The target is an acylphosphatase from Planctomycetota, a small enzyme that cleaves acyl phosphates. The starting binder is an antibody Fv, with a heavy chain (HC) and a light chain (LC), each numbered straight through from its first residue. Every structure and outcome described here was computed, not measured, and may be wrong.

Target sequence: MQTCKHVHYRGRVQGVGFRMTTKRIAEGFAVTGYVRNLPDGGVEVVASGESGEVAAFLAAVSERMGSLIREQTMADVACDSFSSFEIRI

Starting design: VH: EVQLQQSGAELVKPGASVKLSCKASGYNFTVHFMHWVKQRPGRGLEWIGRIFPAEDYTKYNLKFKSKATLTVDKPSSTAYMQLSSLTSEDSAVYYCARENFLLPPLLAYWGQGTTLTVSS VL: QAVVTQESALTTSPGETVTLTCRSSTGAVTTSDHANWVQEKPRHLFTGLIGGTSNRAPGVPARFSGSLIGNKAALTITGAQTEDEAIYFCALFSNATYVFGGGTKLTVL

Predicted starting complex, target first:
Amino acid sequence: MQTCKHVHYRGRVQGVGFRMTTKRIAEGFAVTGYVRNLPDGGVEVVASGESGEVAAFLAAVSERMGSLIREQTMADVACDSFSSFEIRI
Amino acid sequence: EVQLQQSGAELVKPGASVKLSCKASGYNFTVHFMHWVKQRPGRGLEWIGRIFPAEDYTKYNLKFKSKATLTVDKPSSTAYMQLSSLTSEDSAVYYCARENFLLPPLLAYWGQGTTLTVSS
Amino acid sequence: QAVVTQESALTTSPGETVTLTCRSSTGAVTTSDHANWVQEKPRHLFTGLIGGTSNRAPGVPARFSGSLIGNKAALTITGAQTEDEAIYFCALFSNATYVFGGGTKLTVL
């Protein structure tokens, strides 16, 4: 089953290697999408893939960077077409 | 320190099933993929599949989908692989391996291997 | 299904630079294949060396480097040491599956 998730991370998430680490983690999962800094000081992740892959990927992100994350919100989003998982400026 | 301790050698007859174990320590077992790999002499390595314990999410090499079943016991931090309908082609050393935390496609941490011998 | 091909054996000497390669039957190896390298030493001692084509795992000596050269992934050992005598496997990760190469036996004389 295809799933597409948006996650908004708040906390000490900019300027700490969050985006690069997220992209590195994504390389171990069959997911596409992006990670991007937001003007509010947060970070957003959009992840698309099989539902188990996406759930596992997001769990891995939370495990690696949980001490930096104060709050996160998750929502289902429309599945856009992505060819890879990239850092978006 | 990450450690993966596998169960001991098995000698089994064709047609039987076997369940191999891999006890993990030194990390949060539930949020990292555990992989299983087959090695036969002169044949290199074959990837069998992976399991993500928190989600009970499995992905198999299609070659092994009807041969291997991956499960976990989260409280004991133990991964299992059951191999069914054994033949001599299943005689091999089997490894569990965990991805590197920072470089997740890389299998950086390996168990010591379990030798399976299928003999009539 | 991709077939991943490596040199079966290579011989080098202490202090020399040696490059091991990893080719895919389906085409050029790119960063999207997430090439990675593991080392097997006697008694089934496996160590992950390089992931994501070129990224050295923590604790791996700086003499090990990974790259793409032409259509292949490459593992280069700059200044080989006798302790580097081992079997080296590359693997490609694509479409949520691993494909291992046959392994290269490196002899250091």
């Amino acid at each position: 089953m295809q799933t597409c998730k948006h996650v908004h991370y708040r906390g000490r998430v900019q300027g700490v290697g969050f985006r690069m680490t997220t992209k590195r983690i994504a390389e171990g999962f069959a997911v596409t999408g992006y990670v991007r800094n937001l003007p509010d000081g947060g970070v957003e992740v959009v992840a698309s893939g099989e539902s188990g892959e996406v759930a596992a990927f997001l769990a891995a992100v939370s495990e690696r960077m949980g001490s930096l994350i104060r709050e996160q919100t998750m929502a289902d989003v429309a599945c856009d077409s992505f060819s890879s998982f990239e850092i978006r400026i | 320190e990450v450690q993966l301790q596998q169960s001991g050698a098995e000698l089994v007859k064709p047609g039987a099933s076997v369940k191999l174990s891999c006890k993990a320590s030194g990390y949060n077992f539930t949020v990292h993929f555990m992989h299983w790999v087959k090695q036969r002499p002169g044949r290199g390595l074959e990837w069998i599949g992976r399991i993500f314990p928190a989600e009970d999410y499995t992905k198999y090499n299609l070659k092994f989908k009807s041969k291997a079943t991956l499960t976990v016991d989260k409280p004991s931090s133990t991964a299992y692989m059951q191999l069914s309908s054994l033949t001599s082609e299943d005689s091999a050393v089997y490894y569990c391996a965990r991805e590197n935390f920072l470089l997740p496609p890389l299998l950086a941490y390996w168990g010591q291997g379990t030798t399976l011998t299928v003999s009539s | 299904q991709a077939v991943v091909t490596q040199e079966s054996a290579l011989t080098t000497s202490p202090g020399e630079t040696v490059t091991l390669t990893c080719r895919s039957s389906t085409g050029a190896v790119t960063t999207s294949d997430h090439a990675n390298w593991v080392q097997e030493k006697p008694r089934h001692l496996f160590t992950g060396l390089i992931g994501g084509t070129s990224n050295r795992a923590p604790g791996v000596p700086a003499r090990f480097s990974g790259s793409l050269i032409g259509n292949k992934a490459a593992l280069t050992i700059t200044g080989a040491q006798t302790e580097d005598e081992a079997i080296y496997f590359c693997a490609l990760f694509s479409n949520a599956t691993y494909v291992f190469g046959g392994g290269t036996k490196l002899t250091v004389l």

The template, meaning the best design so far, began with the HC doing most of the work on a patch of target helices, a nearby loop and the strand residue E50. HC N28 hydrogen-bonded to the target's E63, and HC V31 lay against the same residue. HC F33 and F52 covered the target's F29, with F52 also reaching A56 and A59. HC R50 paired with the target's E53 and bonded to the backbone of G28, while HC Y57 bonded to E50 and E53. HC E55 rested on A55, F101 on R64 and P104 on G28. The LC added H34 against E27 and F93 against G28.

Trial 1 combined HC T30->L, HC L102->D and LC A57->M. HC T30 and LC A57 had no steady contact with the target, and HC L102 only grazed the target's R24 and R64. Predicted binding was essentially unchanged, so the template stayed. D102 did form a salt bridge with R64, as opposite charges can, but the new bond brought no predicted gain in this combination.

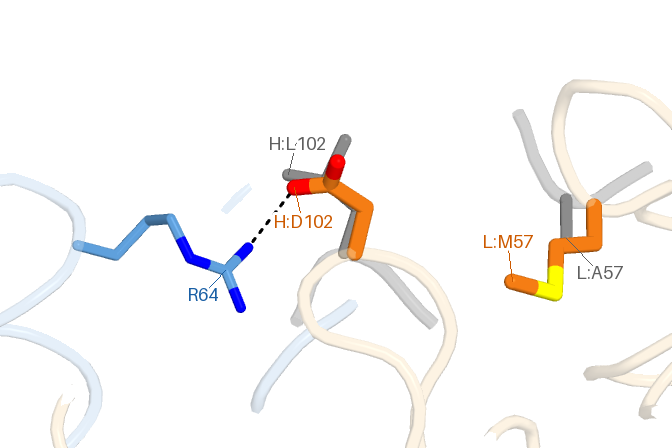
HC L102->D and LC A57->M near the target's R64, with old side chains gray, new ones orange and target residues blue. Here and below, any dashes link polar atoms that lie close in one sampled model; the text counts only contacts that most of the models share.

Trial 2 paired HC Y57->F with HC P105->L. Y57 bonded to the target's E50 and E53 and lay on G52 and E53; P105 only brushed E27 and G28. Predicted binding was greatly reduced, and the template was kept. The model could not place this variant reliably, so its contacts cannot be read. One likely factor is that phenylalanine lacks the hydroxyl tyrosine uses for hydrogen bonds.

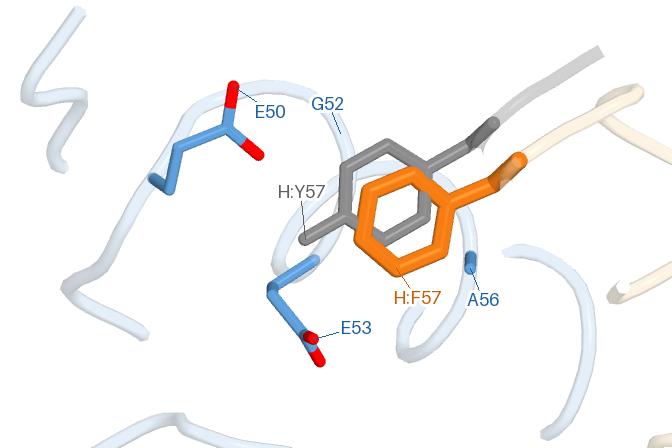
HC Y57->F beside the target's E50, G52, E53 and A56.

Trial 3 brought Y57->F back on the HC, this time with HC N28->M. N28 had bonded to the target's E63 and rested on it, while Y57 held the contacts just described. The pair was computed to be strongly unfavorable, leaving the template in place. Again no dependable placement emerged. Both changes swapped a polar side chain for a less polar one facing acidic residues, a plausible but unseparated cause.

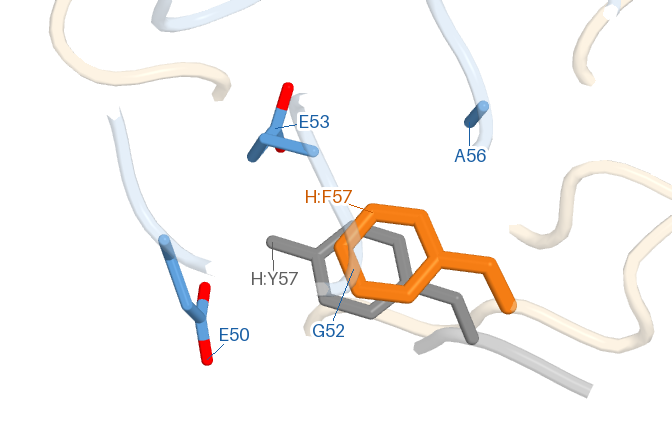
HC Y57->F, from the pair with N28->M, beside the target's E50, G52, E53 and A56.

Trial 4 made three changes: HC R50->Q, HC F52->W and LC H34->F. R50 carried the salt bridge to the target's E53 and the bond to G28's backbone, F52 covered F29, A56 and A59, and LC H34 lay on E27. A large drop in predicted binding followed, and the template did not move. The new contacts could not be modelled with confidence. Glutamine has no charge to offer E53, which may have contributed.

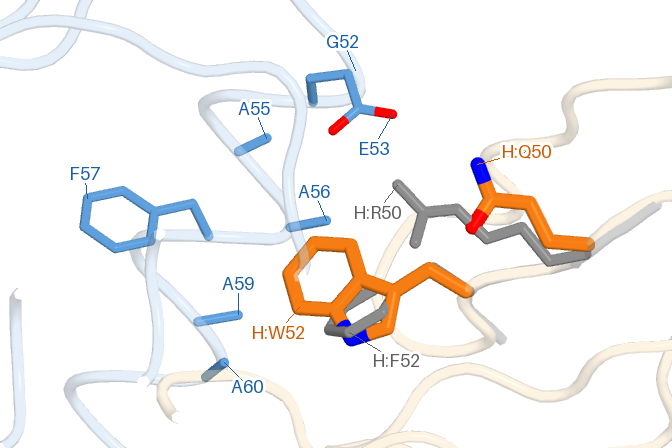
HC R50->Q and F52->W, laid onto the earlier design's pose, near the target's G52, E53, A55, A56, F57, A59 and A60.

Trial 5 joined HC P105->H to LC H34->N. P105 made only slight contact with the target's E27 and G28, and LC H34 sat against E27. Predicted binding was much reduced, so neither change was carried forward. The variant's placement was too uncertain to interpret, and the earlier contacts do not explain so large a loss.

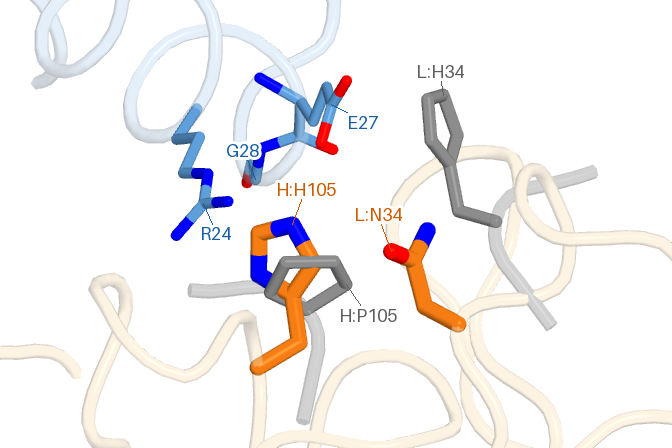
HC P105->H and LC H34->N near the target's R24, E27 and G28.

Trial 6 was a single change, HC P105->E, at the same lightly touching proline. It was computed to be favorable, and the design with E105 became the template. E105 formed a salt bridge with the target's R24, and HC E99 formed another with R64, although HC F52 lost its contact with F29. Placing a negative charge opposite R24 is the likely reason.

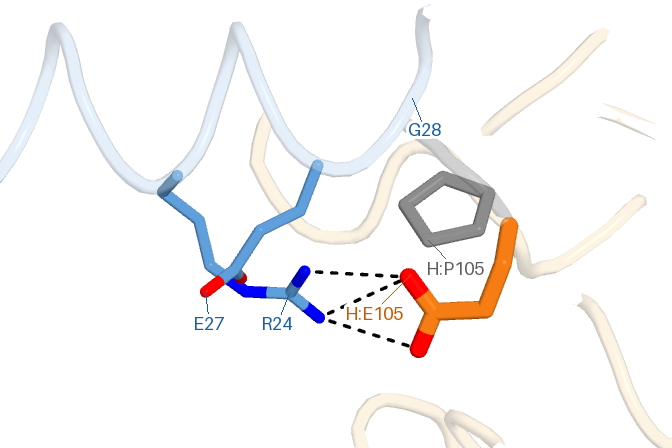
HC P105->E near the target's R24, E27 and G28.

Trial 7 tested HC L102->I with LC Y98->H. In the new template L102 just skimmed the target's R24, and LC Y98 had no steady contact. Predicted binding was reduced, and the template stood. I102 skimmed R24 as before and H98 touched nothing steadily, so the contacts do not explain the result.

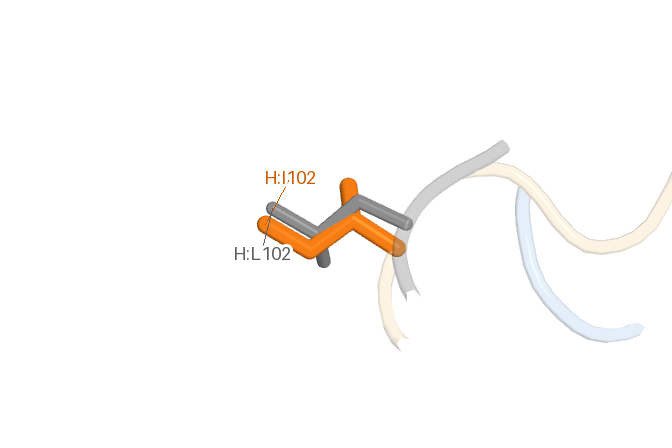
HC L102->I, with no target residue close enough to be drawn.

Trial 8 joined HC F101->Q and HC L103->N. F101 lay on the target's R64, and L103 made marginal contact with R24. The pair improved predicted binding and was taken into the template. Q101 stayed on R64, while N103 gained a hydrogen bond to R24. Nearby, HC H32 now bonded to E63 and rested on it, as HC N28 lost its bond there; HC V31 moved from E63 to A59, and HC E99 lost its salt bridge with R64. A polar side chain able to bond with R24 may have helped, though the two changes were not separated.

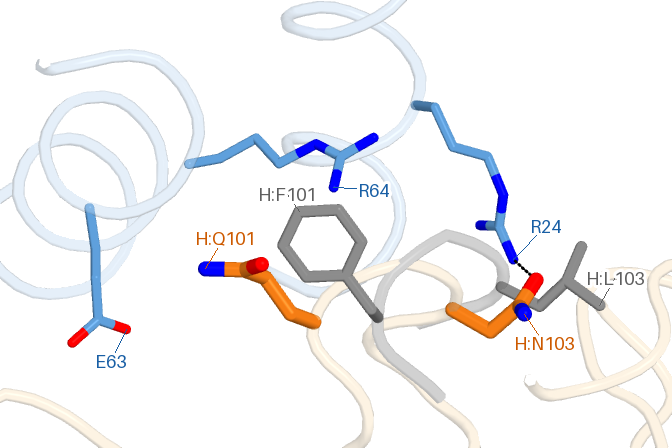
HC F101->Q and L103->N near the target's R24, E63 and R64.

Trial 9 brought together HC V31->I, HC P104->W and LC G51->Q. V31 lay on the target's A59, P104 on I25 and G28, and LC G51 scarcely met R24. The set was computed to be strongly unfavorable, and the template was retained. The whole binder shifted. W104 now lay on R24 and bonded to its backbone, I31 moved to E63, and Q51 touched nothing steadily. HC H32 lost its E63 contacts and HC F52 left A55. The much larger tryptophan may have forced the shift.

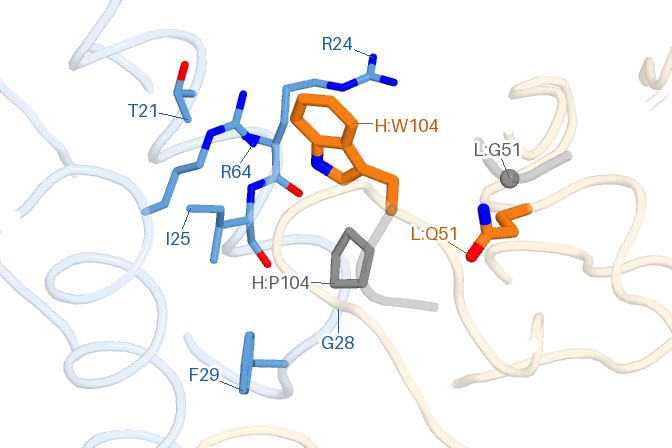
HC P104->W and LC G51->Q near the target's T21, R24, I25, G28, F29 and R64.

Trial 10 combined HC Y57->I, HC L102->F and LC F93->L. Y57 bonded to the target's E50 and E53 and lay across E50, G52 and E53; L102 rested on R64 and LC F93 on G28. Predicted binding fell sharply, and the template was unaltered. No trustworthy placement was available. Isoleucine cannot make the side-chain hydrogen bonds of Y57, one probable contributor among three changes.

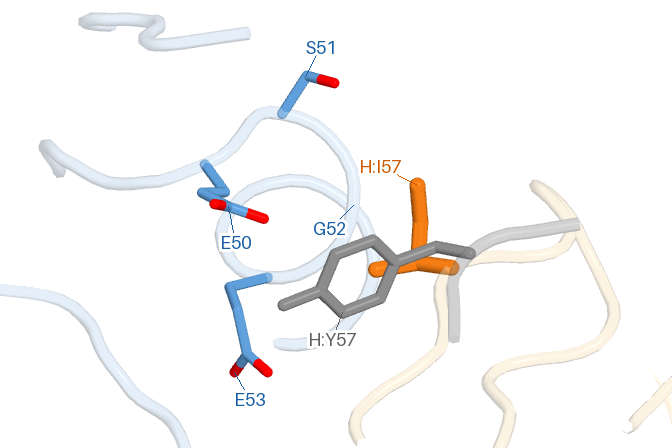
HC Y57->I, laid onto the earlier design's pose, near the target's E50, S51, G52 and E53.

Trial 11 introduced HC E99->N, HC L102->R and LC A57->L. L102 lay against the target's R64, while HC E99 and LC A57 had no steady contact. Together they improved predicted binding, and all three entered the template. N99 and L57 still made no steady contact, and R102 sat near R64, a pairing of like charges that would normally be unhelpful. The contacts therefore leave the gain unexplained.

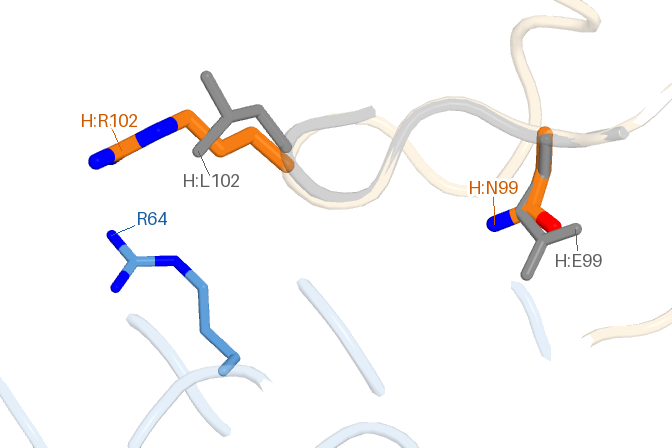
HC E99->N and L102->R near the target's R64.

Trial 12 was HC F33->Y alone, where F33 covered the target's F29 and A56. Predicted binding was reduced, and F33 remained in the template. Y33 kept both contacts and even added a hydrogen bond to E53. Elsewhere, however, HC H32 lost its contacts with E63 and HC Q101 its bond to that residue, losses that may have outweighed the gain.

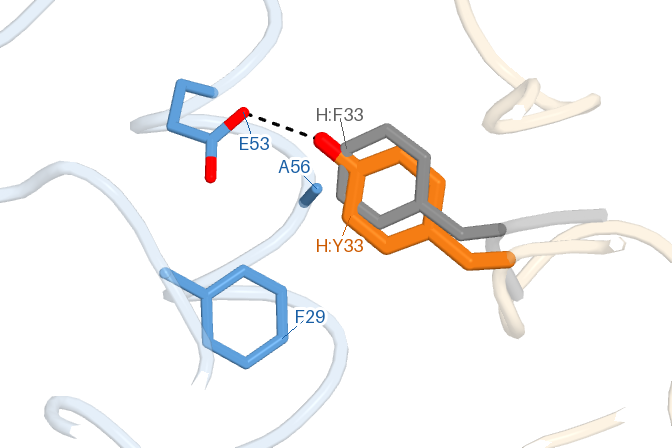
HC F33->Y near the target's F29, E53 and A56.

Trial 13 changed only HC N103->K. N103 hydrogen-bonded to the target's R24 and lay on it. This was computed to be strongly unfavorable, so N103 was kept. K103 made only faint contact with R24, probably because two positive charges repel.

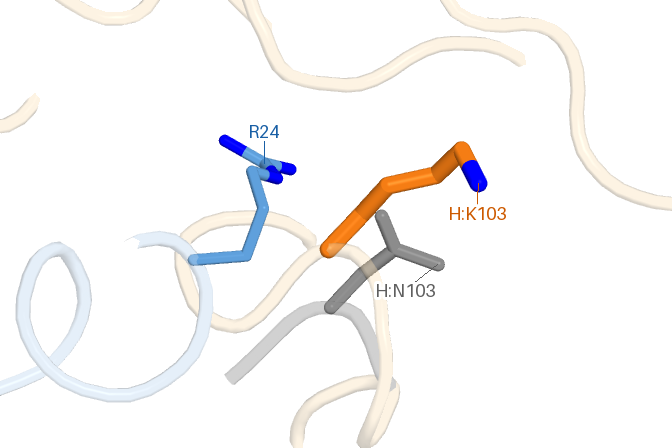
HC N103->K near the target's R24.

Trial 14 changed only HC H32->Y, at a histidine that bonded to the target's E63 and rested on it. Predicted binding was greatly reduced, and H32 stayed in the template. Y32 still lay on E63 but lost the hydrogen bond, and LC A96 lost its contact with A30. The bulkier tyrosine may fit less well here.

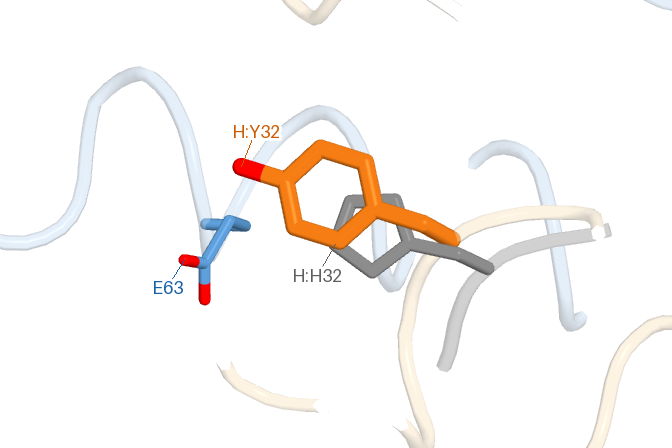
HC H32->Y near the target's E63.

Trial 15 placed H32->Y beside Q101->F and R102->I, all in the HC. H32 and Q101 both bonded to the target's E63, Q101 also lay on R64, and R102 sat near R64. The outcome was a large predicted loss, and the template held. Y32 had no steady contact, F101 kept only R64, and I102 bonded to R24 through its own backbone. HC F33 lost A56 and HC F52 lost A55. Phenylalanine cannot replace glutamine's bond to E63, a possible part of the loss.

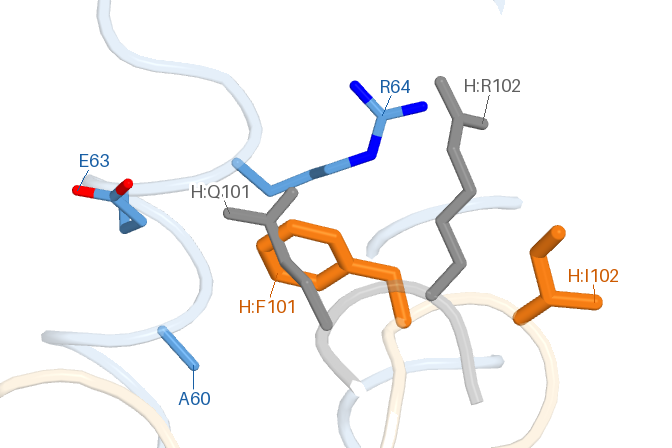
HC Q101->F and R102->I near the target's A60, E63 and R64.

Trial 16 paired HC Y57->H with HC K59->R. Y57 bonded to the target's E53 and lay on E50, G52 and E53; K59 had only a glancing contact with E53. Predicted binding was reduced, and the template was preserved. H57 bonded to E53's side chain and backbone but no longer covered E50, while R59 merely brushed A30. HC H32 also lost its E63 contacts. Histidine's smaller side chain may cover less of this acidic site.

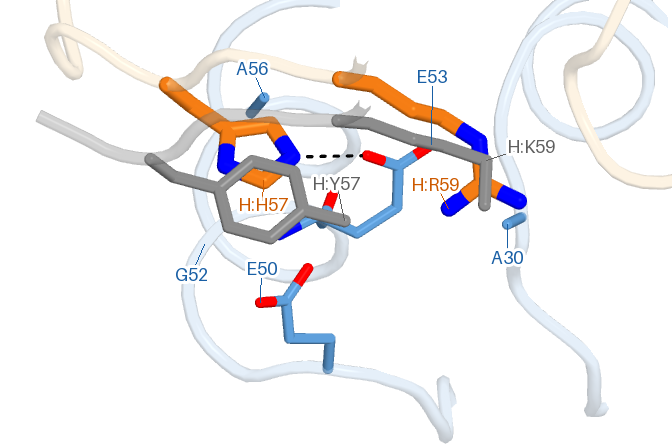
HC Y57->H and K59->R near the target's A30, E50, G52, E53 and A56.

Trial 17 combined HC F33->A with HC Q101->E. F33 covered the target's F29 and A56; Q101 bonded to E63 and lay on R64. Predicted binding was far lower, and the template remained. The model gave no reliable placement. Losing an aromatic ring and bringing a negative charge towards E63 are both plausible causes.

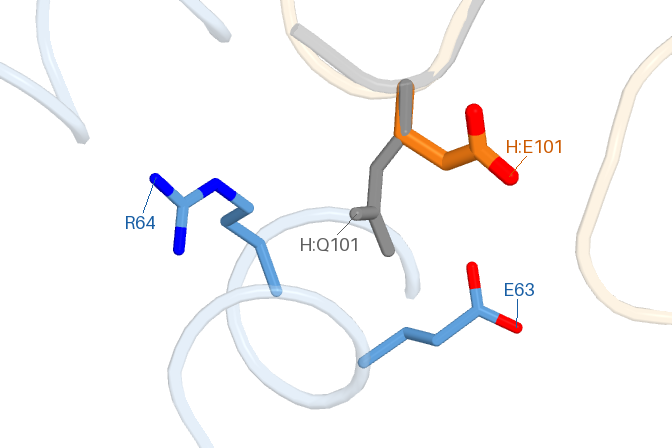
HC Q101->E, laid onto the earlier design's pose, near the target's E63 and R64.

Trial 18 joined HC H32->Y, Q101->P and N103->L. H32 and Q101 bonded to the target's E63, and N103 to R24. The combination was computed to be strongly unfavorable and was not adopted. Y32 lost steady contact, P101 bonded to R64 only through its backbone, and L103 just touched R24. The proline and leucine side chains cannot form hydrogen bonds, which may account for some of the loss.

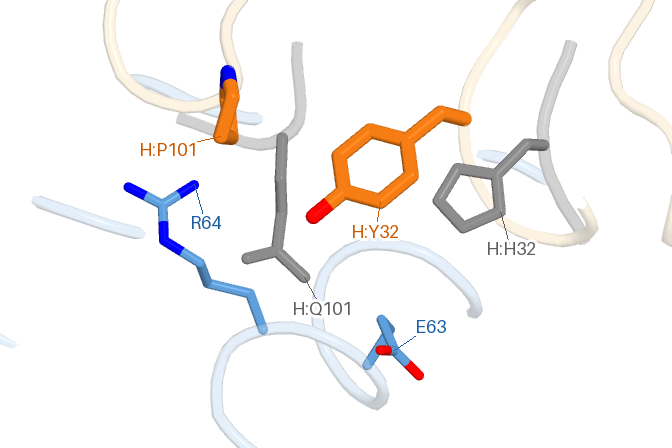
HC H32->Y and Q101->P near the target's E63 and R64.

The best design overall was the template set in trial 11. It carries HC E99->N, F101->Q, L102->R, L103->N and P105->E, plus LC A57->L, and its predicted binding is greatly improved over the start.

Final design: VH: EVQLQQSGAELVKPGASVKLSCKASGYNFTVHFMHWVKQRPGRGLEWIGRIFPAEDYTKYNLKFKSKATLTVDKPSSTAYMQLSSLTSEDSAVYYCARNNQRNPELLAYWGQGTTLTVSS VL: QAVVTQESALTTSPGETVTLTCRSSTGAVTTSDHANWVQEKPRHLFTGLIGGTSNRLPGVPARFSGSLIGNKAALTITGAQTEDEAIYFCALFSNATYVFGGGTKLTVL

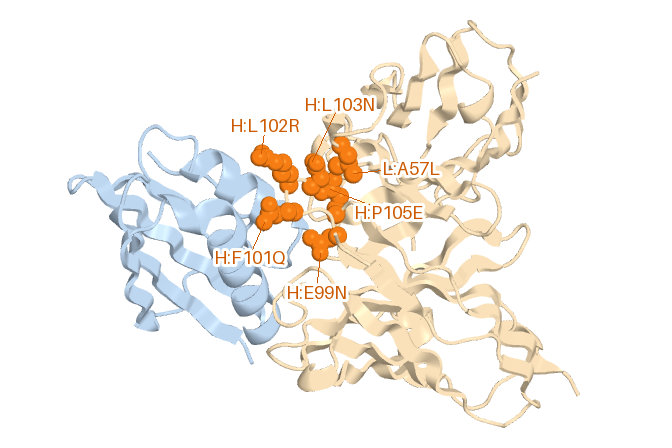
The whole final complex, with the target pale blue, the binder pale orange and the side chains that differ from the start as orange spheres.

What does this target want from a binder? The predictions favor chemistry matched to its charges. Opposite R24, they favor a negative side chain at HC 105, the clearest single gain, and a neutral polar one at HC 103, where lysine fared far worse. Near E63, they favor histidine at HC 32 over tyrosine, with glutamine at HC 101; the replacements for that glutamine did badly, but always alongside other changes.

Over F29 and A56, they favor a plain aromatic ring at HC 33, since even added hydroxyl reduced predicted binding. At E50 and E53, tyrosine at HC 57 outperformed phenylalanine, isoleucine and histidine, though each came with a partner. HC R50 and F52 and LC H34 are best kept for similar reasons, with the same doubt. The arginine at HC 102 belongs to a favorable set, but its own value is unknown.

The things to avoid are positive charge at HC 103, loss of hydrogen bonding around E63 and, more tentatively, great bulk at HC 104. A new contact is no guarantee: D102 gained a salt bridge and Y33 a hydrogen bond, yet neither design was predicted to bind better.